Student: The target is an Lrp-family DNA-binding transcriptional regulator from Micromonospora krabiensis: MRWRRRRPRYRACLRRVRRLEAEGVITGYTAVVNPAKLGRGFEVLLHVDLAPMAFTAVEAFAHRIAAMDEVVELRRMFGIPDYLIRVQIADMDAYERWLTTQLLGAPAIARADSRMTMKLIKPAR

The starting binder is a nanobody: EVQLVESGGGLVQAGGSLRLSCVASGITIENNYLAWYRQPPGNERDWVATIHKKHAAYADSVKGRFTVSRDNAKNTLYLQMNSLEPEDTATYYCWDENNDIWGQGTLVTVSS

Where do they meet?

Tutor: The target offers a helical face from Thr56 to Ala67, and a neighbouring stretch from Thr101 into a loop at Pro107. Target Arg64 touches the binder's Tyr33 and Thr50 and forms a salt bridge with its Glu97. Numbering is sequential along each chain, without an antibody scheme. All structures and binding outcomes here are computed, not measured.

Student: What does Y33W do? In CDR1, Tyr33 lies against target Arg64, Gly105, Ala106 and Pro107 and hydrogen-bonds to the Gln102 backbone.

Tutor: Predicted binding is improved, and this mutant becomes the template for further changes. The binder shifts, and Trp33 covers target Gln102, Leu103 and Gly105 through Pro107, hydrogen-bonding to the Gly105 backbone. Binder Tyr37 gains a hydrogen bond to the backbone of target Ala60. The larger ring probably fits this loop better.

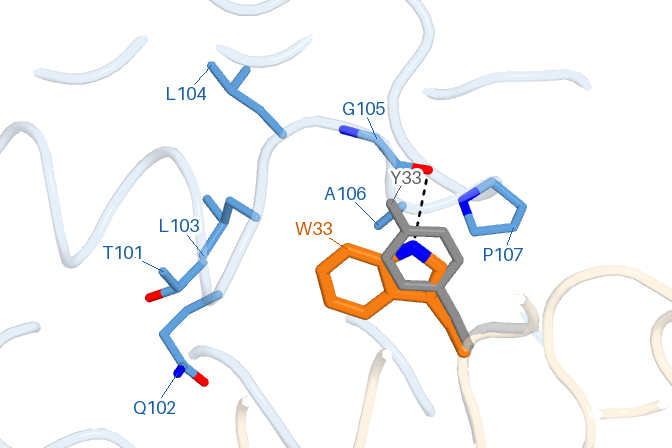
Y33W beside target Thr101 through Pro107, with the old side chain gray, the new one orange and target residues blue. Here and below, any dashes link polar atoms that lie close in one sampled model; the discussion ignores those that don't recur across predictions.

Student: And H52L, in CDR2? His52 has no consistent contact with the target.

Tutor: Predicted binding is much weaker. The binder cannot be placed reliably, and the contacts don't explain why.

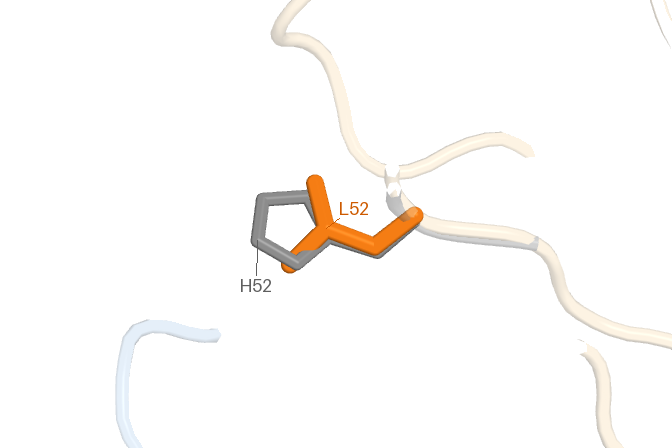
H52L, with no target residue near enough to draw.

Student: What about T50I, also in CDR2, where Thr50 rests on target Arg64?

Tutor: It is a far poorer predicted binder, with no dependable placement. Isoleucine adds bulk and removes a hydroxyl, which may not suit this template's arrangement.

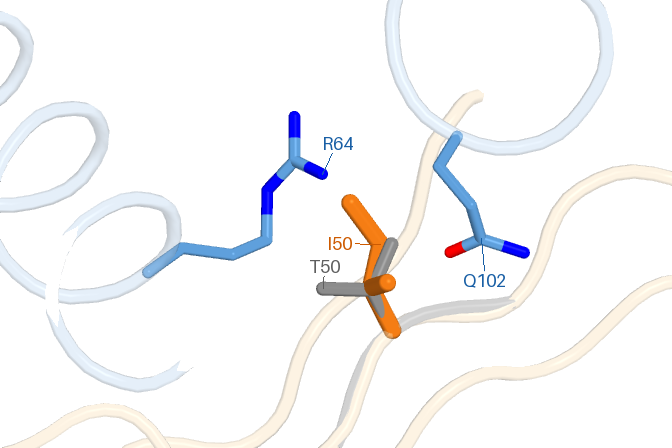
T50I near target Arg64 and Gln102.

Student: How does W33L+A56S+D100G fare? Trp33 covers the target loop, binder Ala56 grazes target Gln102, and Asp100 in CDR3 grazes target Ala54 and Ala57.

Tutor: Predicted binding is greatly reduced, and the complex is uncertain. Losing the broad ring is a plausible cause, but the changes can't be separated.

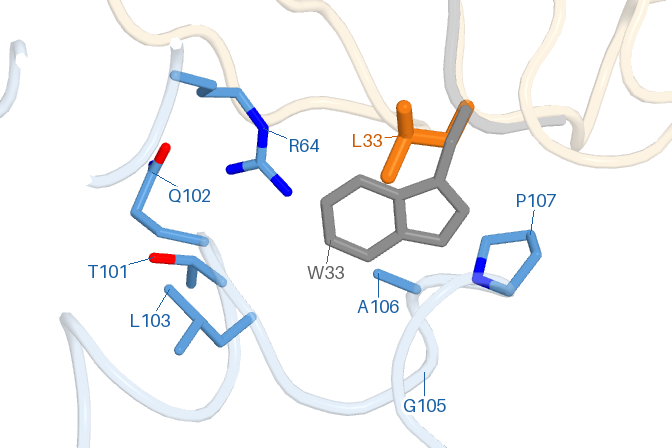
W33L among target Arg64, Gln102 and Gly105 through Pro107.

Student: What if Thr50, against target Arg64, undergoes T50E?

Tutor: That is predicted to diminish binding sharply, leaving no trustworthy arrangement. An acid near arginine doesn't guarantee a salt bridge; glutamate may be too long here, or costly to bury.

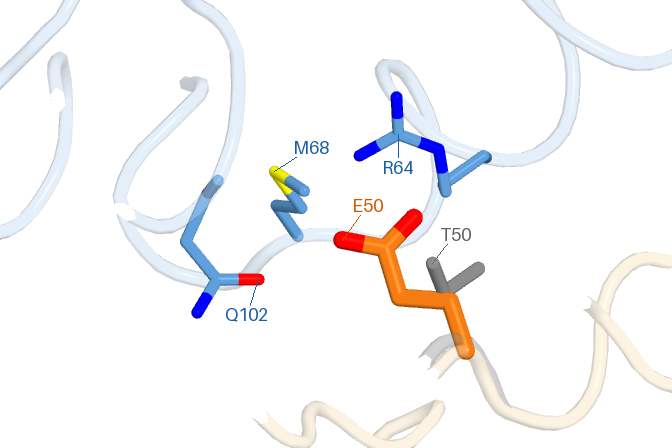
T50E near target Arg64, Met68 and Gln102.

Student: And D100T? Asp100 only brushes target Ala54 and Ala57.

Tutor: This is a better predicted binder and becomes the template. Thr100 lightly touches target Met53 and Ala57, while binder Glu97 regains its salt bridge with target Arg64. Removing a nearby negative charge may help that pair settle.

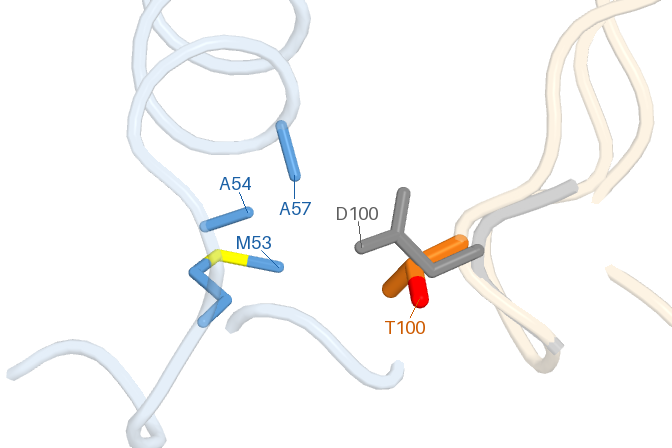
D100T beside target Met53, Ala54 and Ala57.

Student: What about W33L+H55G+E97F? Trp33 covers the target loop, and His55 in CDR2 touches target Thr101. Glu97 in CDR3 pairs with target Arg64, touches Pro107 and hydrogen-bonds to the Ala108 backbone.

Tutor: Predicted binding is far weaker, with no reliable docking. A large ring and a salt bridge go together, so either loss, or that of His55, could be responsible.

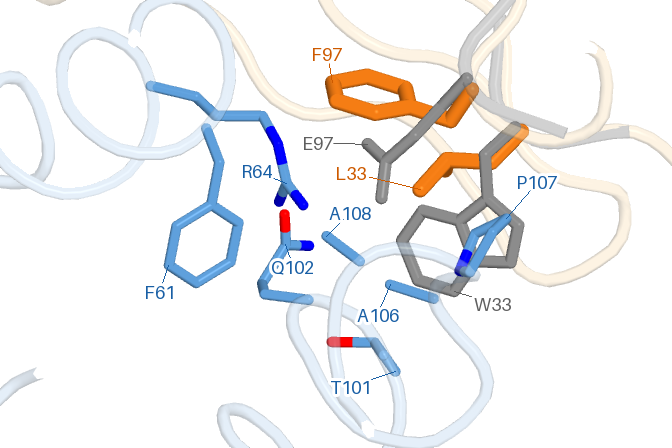
W33L and E97F near target Phe61, Arg64, Gln102 and Pro107.

Student: And T50I+H52L+K54P? Thr50 touches target Arg64, while binder His52 and Lys54 make no lasting target contact.

Tutor: Together they are predicted to boost binding, and all three enter the template. The binder shifts: Ile50 meets target His63 and Arg64, and Leu52 lies against target Arg64, Ala67 and Met68. The backbones of binder Leu52 and Lys53 hydrogen-bond to target Gln102. Binder Tyr37 moves its hydrogen bond from target Ala60 to His63, and Trp33 loses its bond to target Gly105 and its contact with Pro107.

T50I and H52L each hurt alone in an earlier template, so context matters. Pro54 has no stable target contact, but may shape CDR2 so that both hydrophobic side chains reach the helix. No mutant isolates that effect.

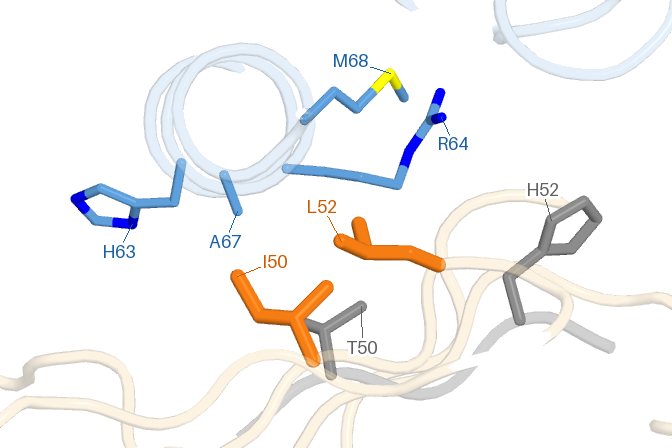
H52L and T50I beside target His63, Arg64, Ala67 and Met68.

Student: What does N98K do? Asn98, in CDR3, just brushes target Pro107.

Tutor: It greatly reduces predicted binding, and the binder's position becomes uncertain. So faint a contact doesn't explain that, though added positive charge might disturb binder Glu97's pairing with target Arg64.

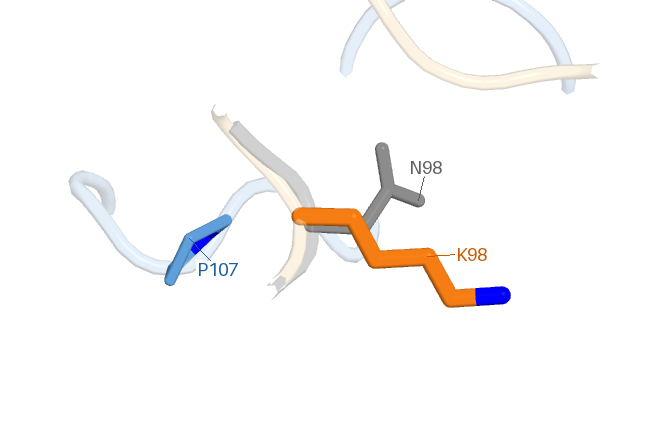
N98K beside target Pro107.

Student: How about W33Y+L52H+T100D? Trp33 now touches target Arg64, Gln102, Gly105 and Ala106. Leu52 sits on target Arg64, Ala67 and Met68, and Thr100 on target Met53 and Pro107.

Tutor: The mutant is a much poorer predicted binder, without a convincing placement. Only Ile50 and Pro54 distinguish it from the start, so they apparently need at least one of the other changes.

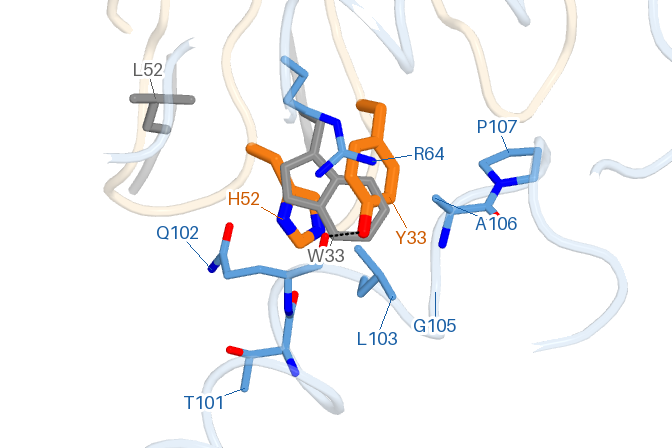
W33Y and L52H with target Arg64, Gln102 and Gly105 through Pro107.

Student: And L52Y+W95F+N98F? Leu52 contacts target Arg64, Ala67 and Met68, Trp95 in CDR3 covers target Ala57 and Ala60, and Asn98 grazes target Pro107.

Tutor: Predicted binding is much weaker. Tyr52 and Phe95 keep those neighbours, and Phe98 touches target Gly105. Tyr52 hydrogen-bonds to the backbone of target Ala67, but the position's bond to Gln102 goes. Target His63 also loses its hydrogen bond with binder Tyr37 and its contact with Ile50. A ring at 52 may disturb the fit, though the other changes could contribute.

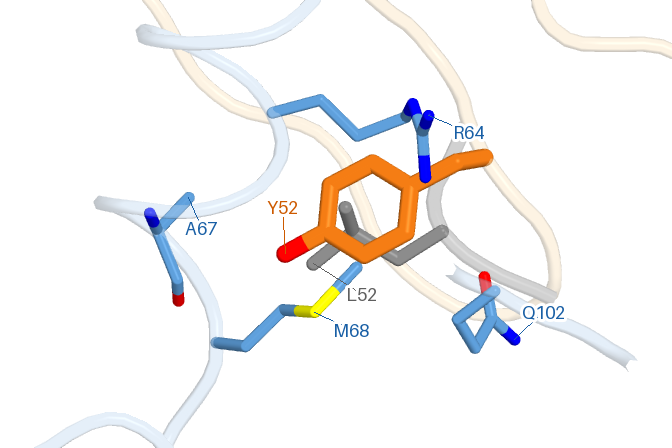
L52Y among target Arg64, Ala67, Met68 and Gln102.

Student: What about E97P? Glu97 lies against target Phe61 and Arg64, forming the salt bridge.

Tutor: Predicted binding drops steeply, and no clear complex emerges. Proline removes the charge and may also distort CDR3.

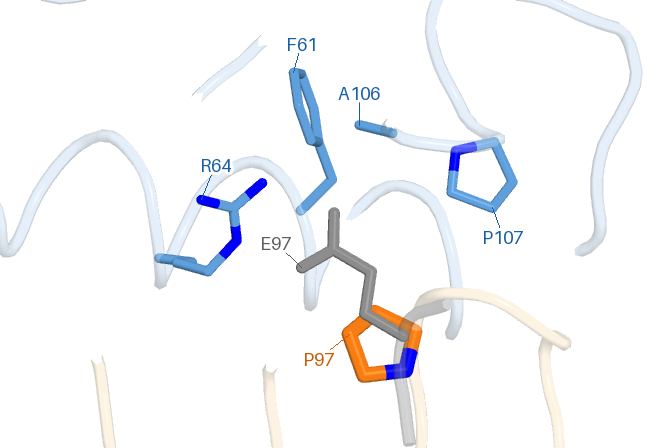
E97P near target Phe61, Arg64, Ala106 and Pro107.

Student: And I50L+E97I+T100I? Ile50 touches target His63 and Arg64, Glu97 pairs with that arginine, and Thr100 meets target Met53 and Pro107.

Tutor: This is a far poorer predicted binder, with no settled position. The missing salt bridge is a likely contributor, but isn't isolated here.

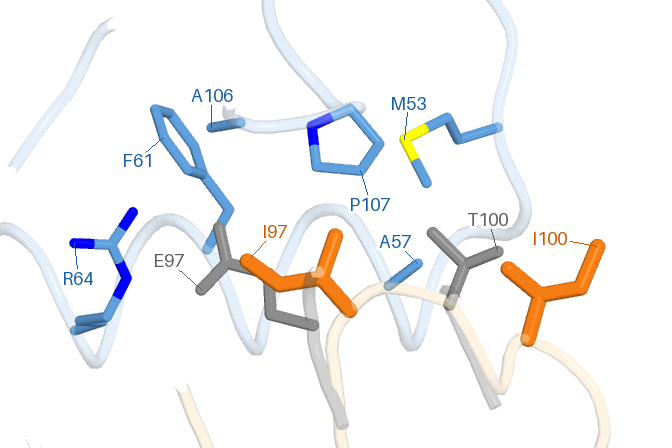
E97I and T100I near target Met53, Phe61, Arg64 and Pro107.

Student: What does E97Q do at that same contact with target Phe61 and Arg64?

Tutor: It is predicted to diminish binding severely, again without reliable placement. Glutamine keeps roughly the size and can still hydrogen-bond, which suggests that the negative charge itself matters.

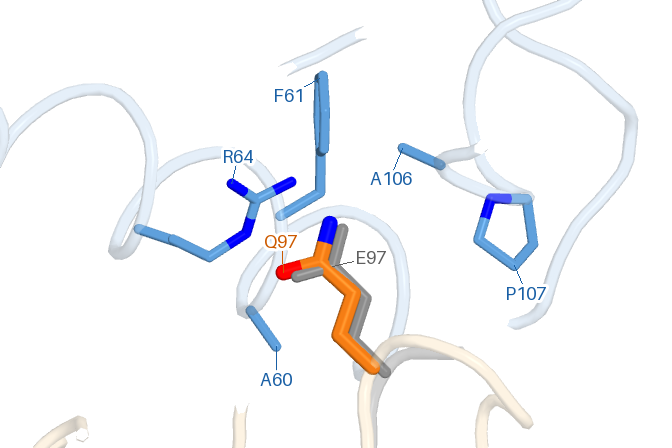
E97Q beside target Ala60, Phe61 and Arg64.

Student: How does I50L+A57L+N98S fare? Ile50 rests on target His63 and Arg64. The binder's Ala57, in CDR2, grazes target Ala67, and its Asn98 grazes target Pro107.

Tutor: Predicted binding is greatly reduced, and the new contacts are uncertain. The leucines might crowd the target helix, but no single change can be blamed.

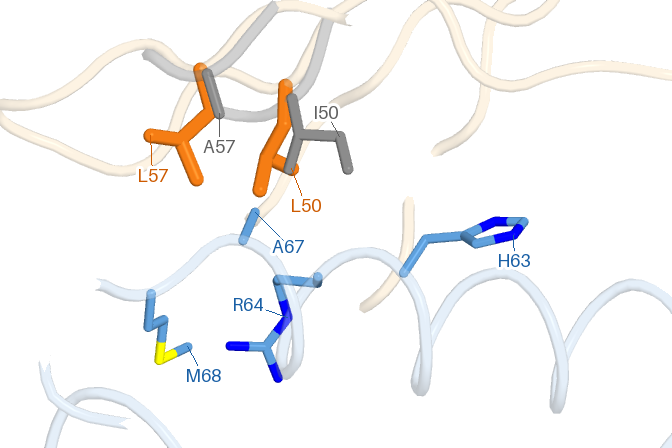
I50L and A57L near target His63, Arg64, Ala67 and Met68.

Student: And L52F? Leu52 sits against target Arg64, Ala67 and Met68, with a backbone hydrogen bond to Gln102.

Tutor: Predicted binding is far weaker. Phe52 touches the same three residues but loses the hydrogen bond. Binder Tyr37 no longer nestles against target His63, and binder Trp102 loses its hydrogen bond to target Thr56. As with tyrosine, the ring probably fits less well than leucine.

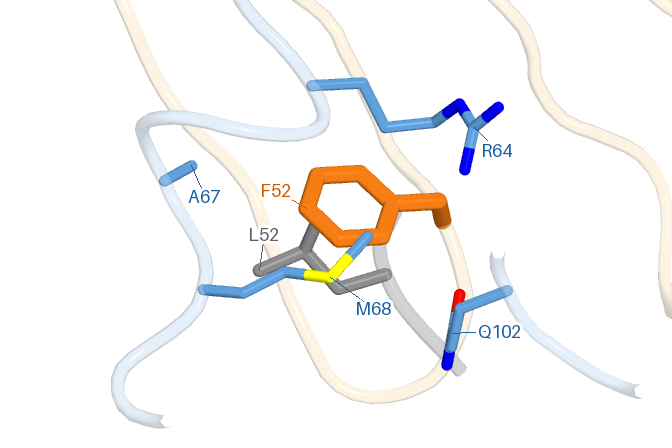
L52F among target Arg64, Ala67, Met68 and Gln102.

Student: What about W33H? Trp33 covers target Arg64, Gln102, Gly105 and Ala106.

Tutor: Predicted binding is reduced, so the template stays. His33 still touches target Arg64 and Gln102 and hydrogen-bonds to the Thr101 backbone, but leaves Gly105 and Ala106. Binder Leu52 and Lys53 lose their backbone bonds to target Gln102. The smaller ring seems unable to span both helix and loop.

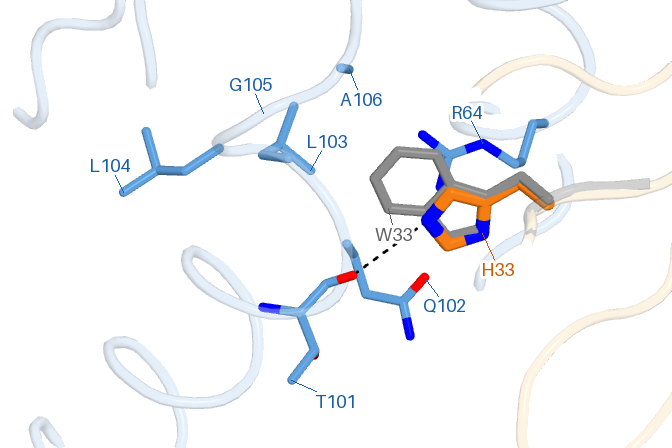
W33H beside target Arg64 and Thr101 through Ala106.

Student: Which design comes out best overall?

Tutor: Y33W+T50I+H52L+K54P+D100T, a far better predicted binder than the start, with a confidently modelled interface: EVQLVESGGGLVQAGGSLRLSCVASGITIENNWLAWYRQPPGNERDWVAIILKPHAAYADSVKGRFTVSRDNAKNTLYLQMNSLEPEDTATYYCWDENNTIWGQGTLVTVSS

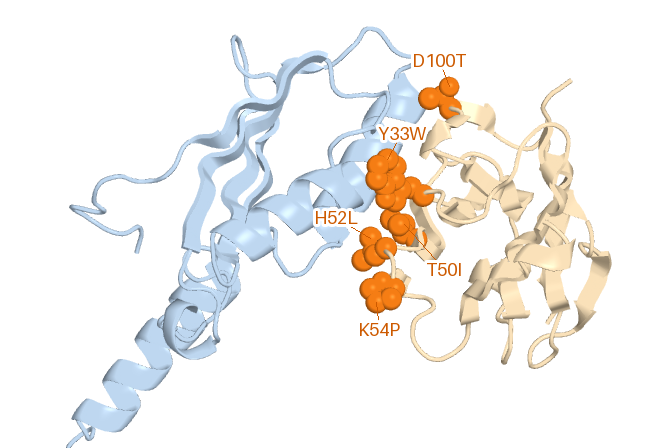
The final complex, with the target pale blue, the binder pale orange and side chains that differ from the start as orange spheres.

Student: So what does this target want from a binder?

Tutor: The predictions favor surrounding target Arg64, with binder Glu97 pairing with its charge and Trp33, Ile50 and Leu52 lying against it. Position 33 does best with a broad aromatic ring that also reaches the target loop. The aliphatic side chains at 50 and 52 are favored as a set with Pro54, with the CDR2 backbone hydrogen-bonding to target Gln102. At binder position 100, neutral threonine is preferred to aspartate. The binder's aromatic Tyr37, Trp47, Trp95 and Trp102 line the target helix from Thr56 to His63.

The predictions argue against removing the binder's charge at 97, shrinking its ring at 33, or placing a bulky aromatic at 52 or lysine at 98. Glutamate at 50 is also disfavored in the one template where it appears.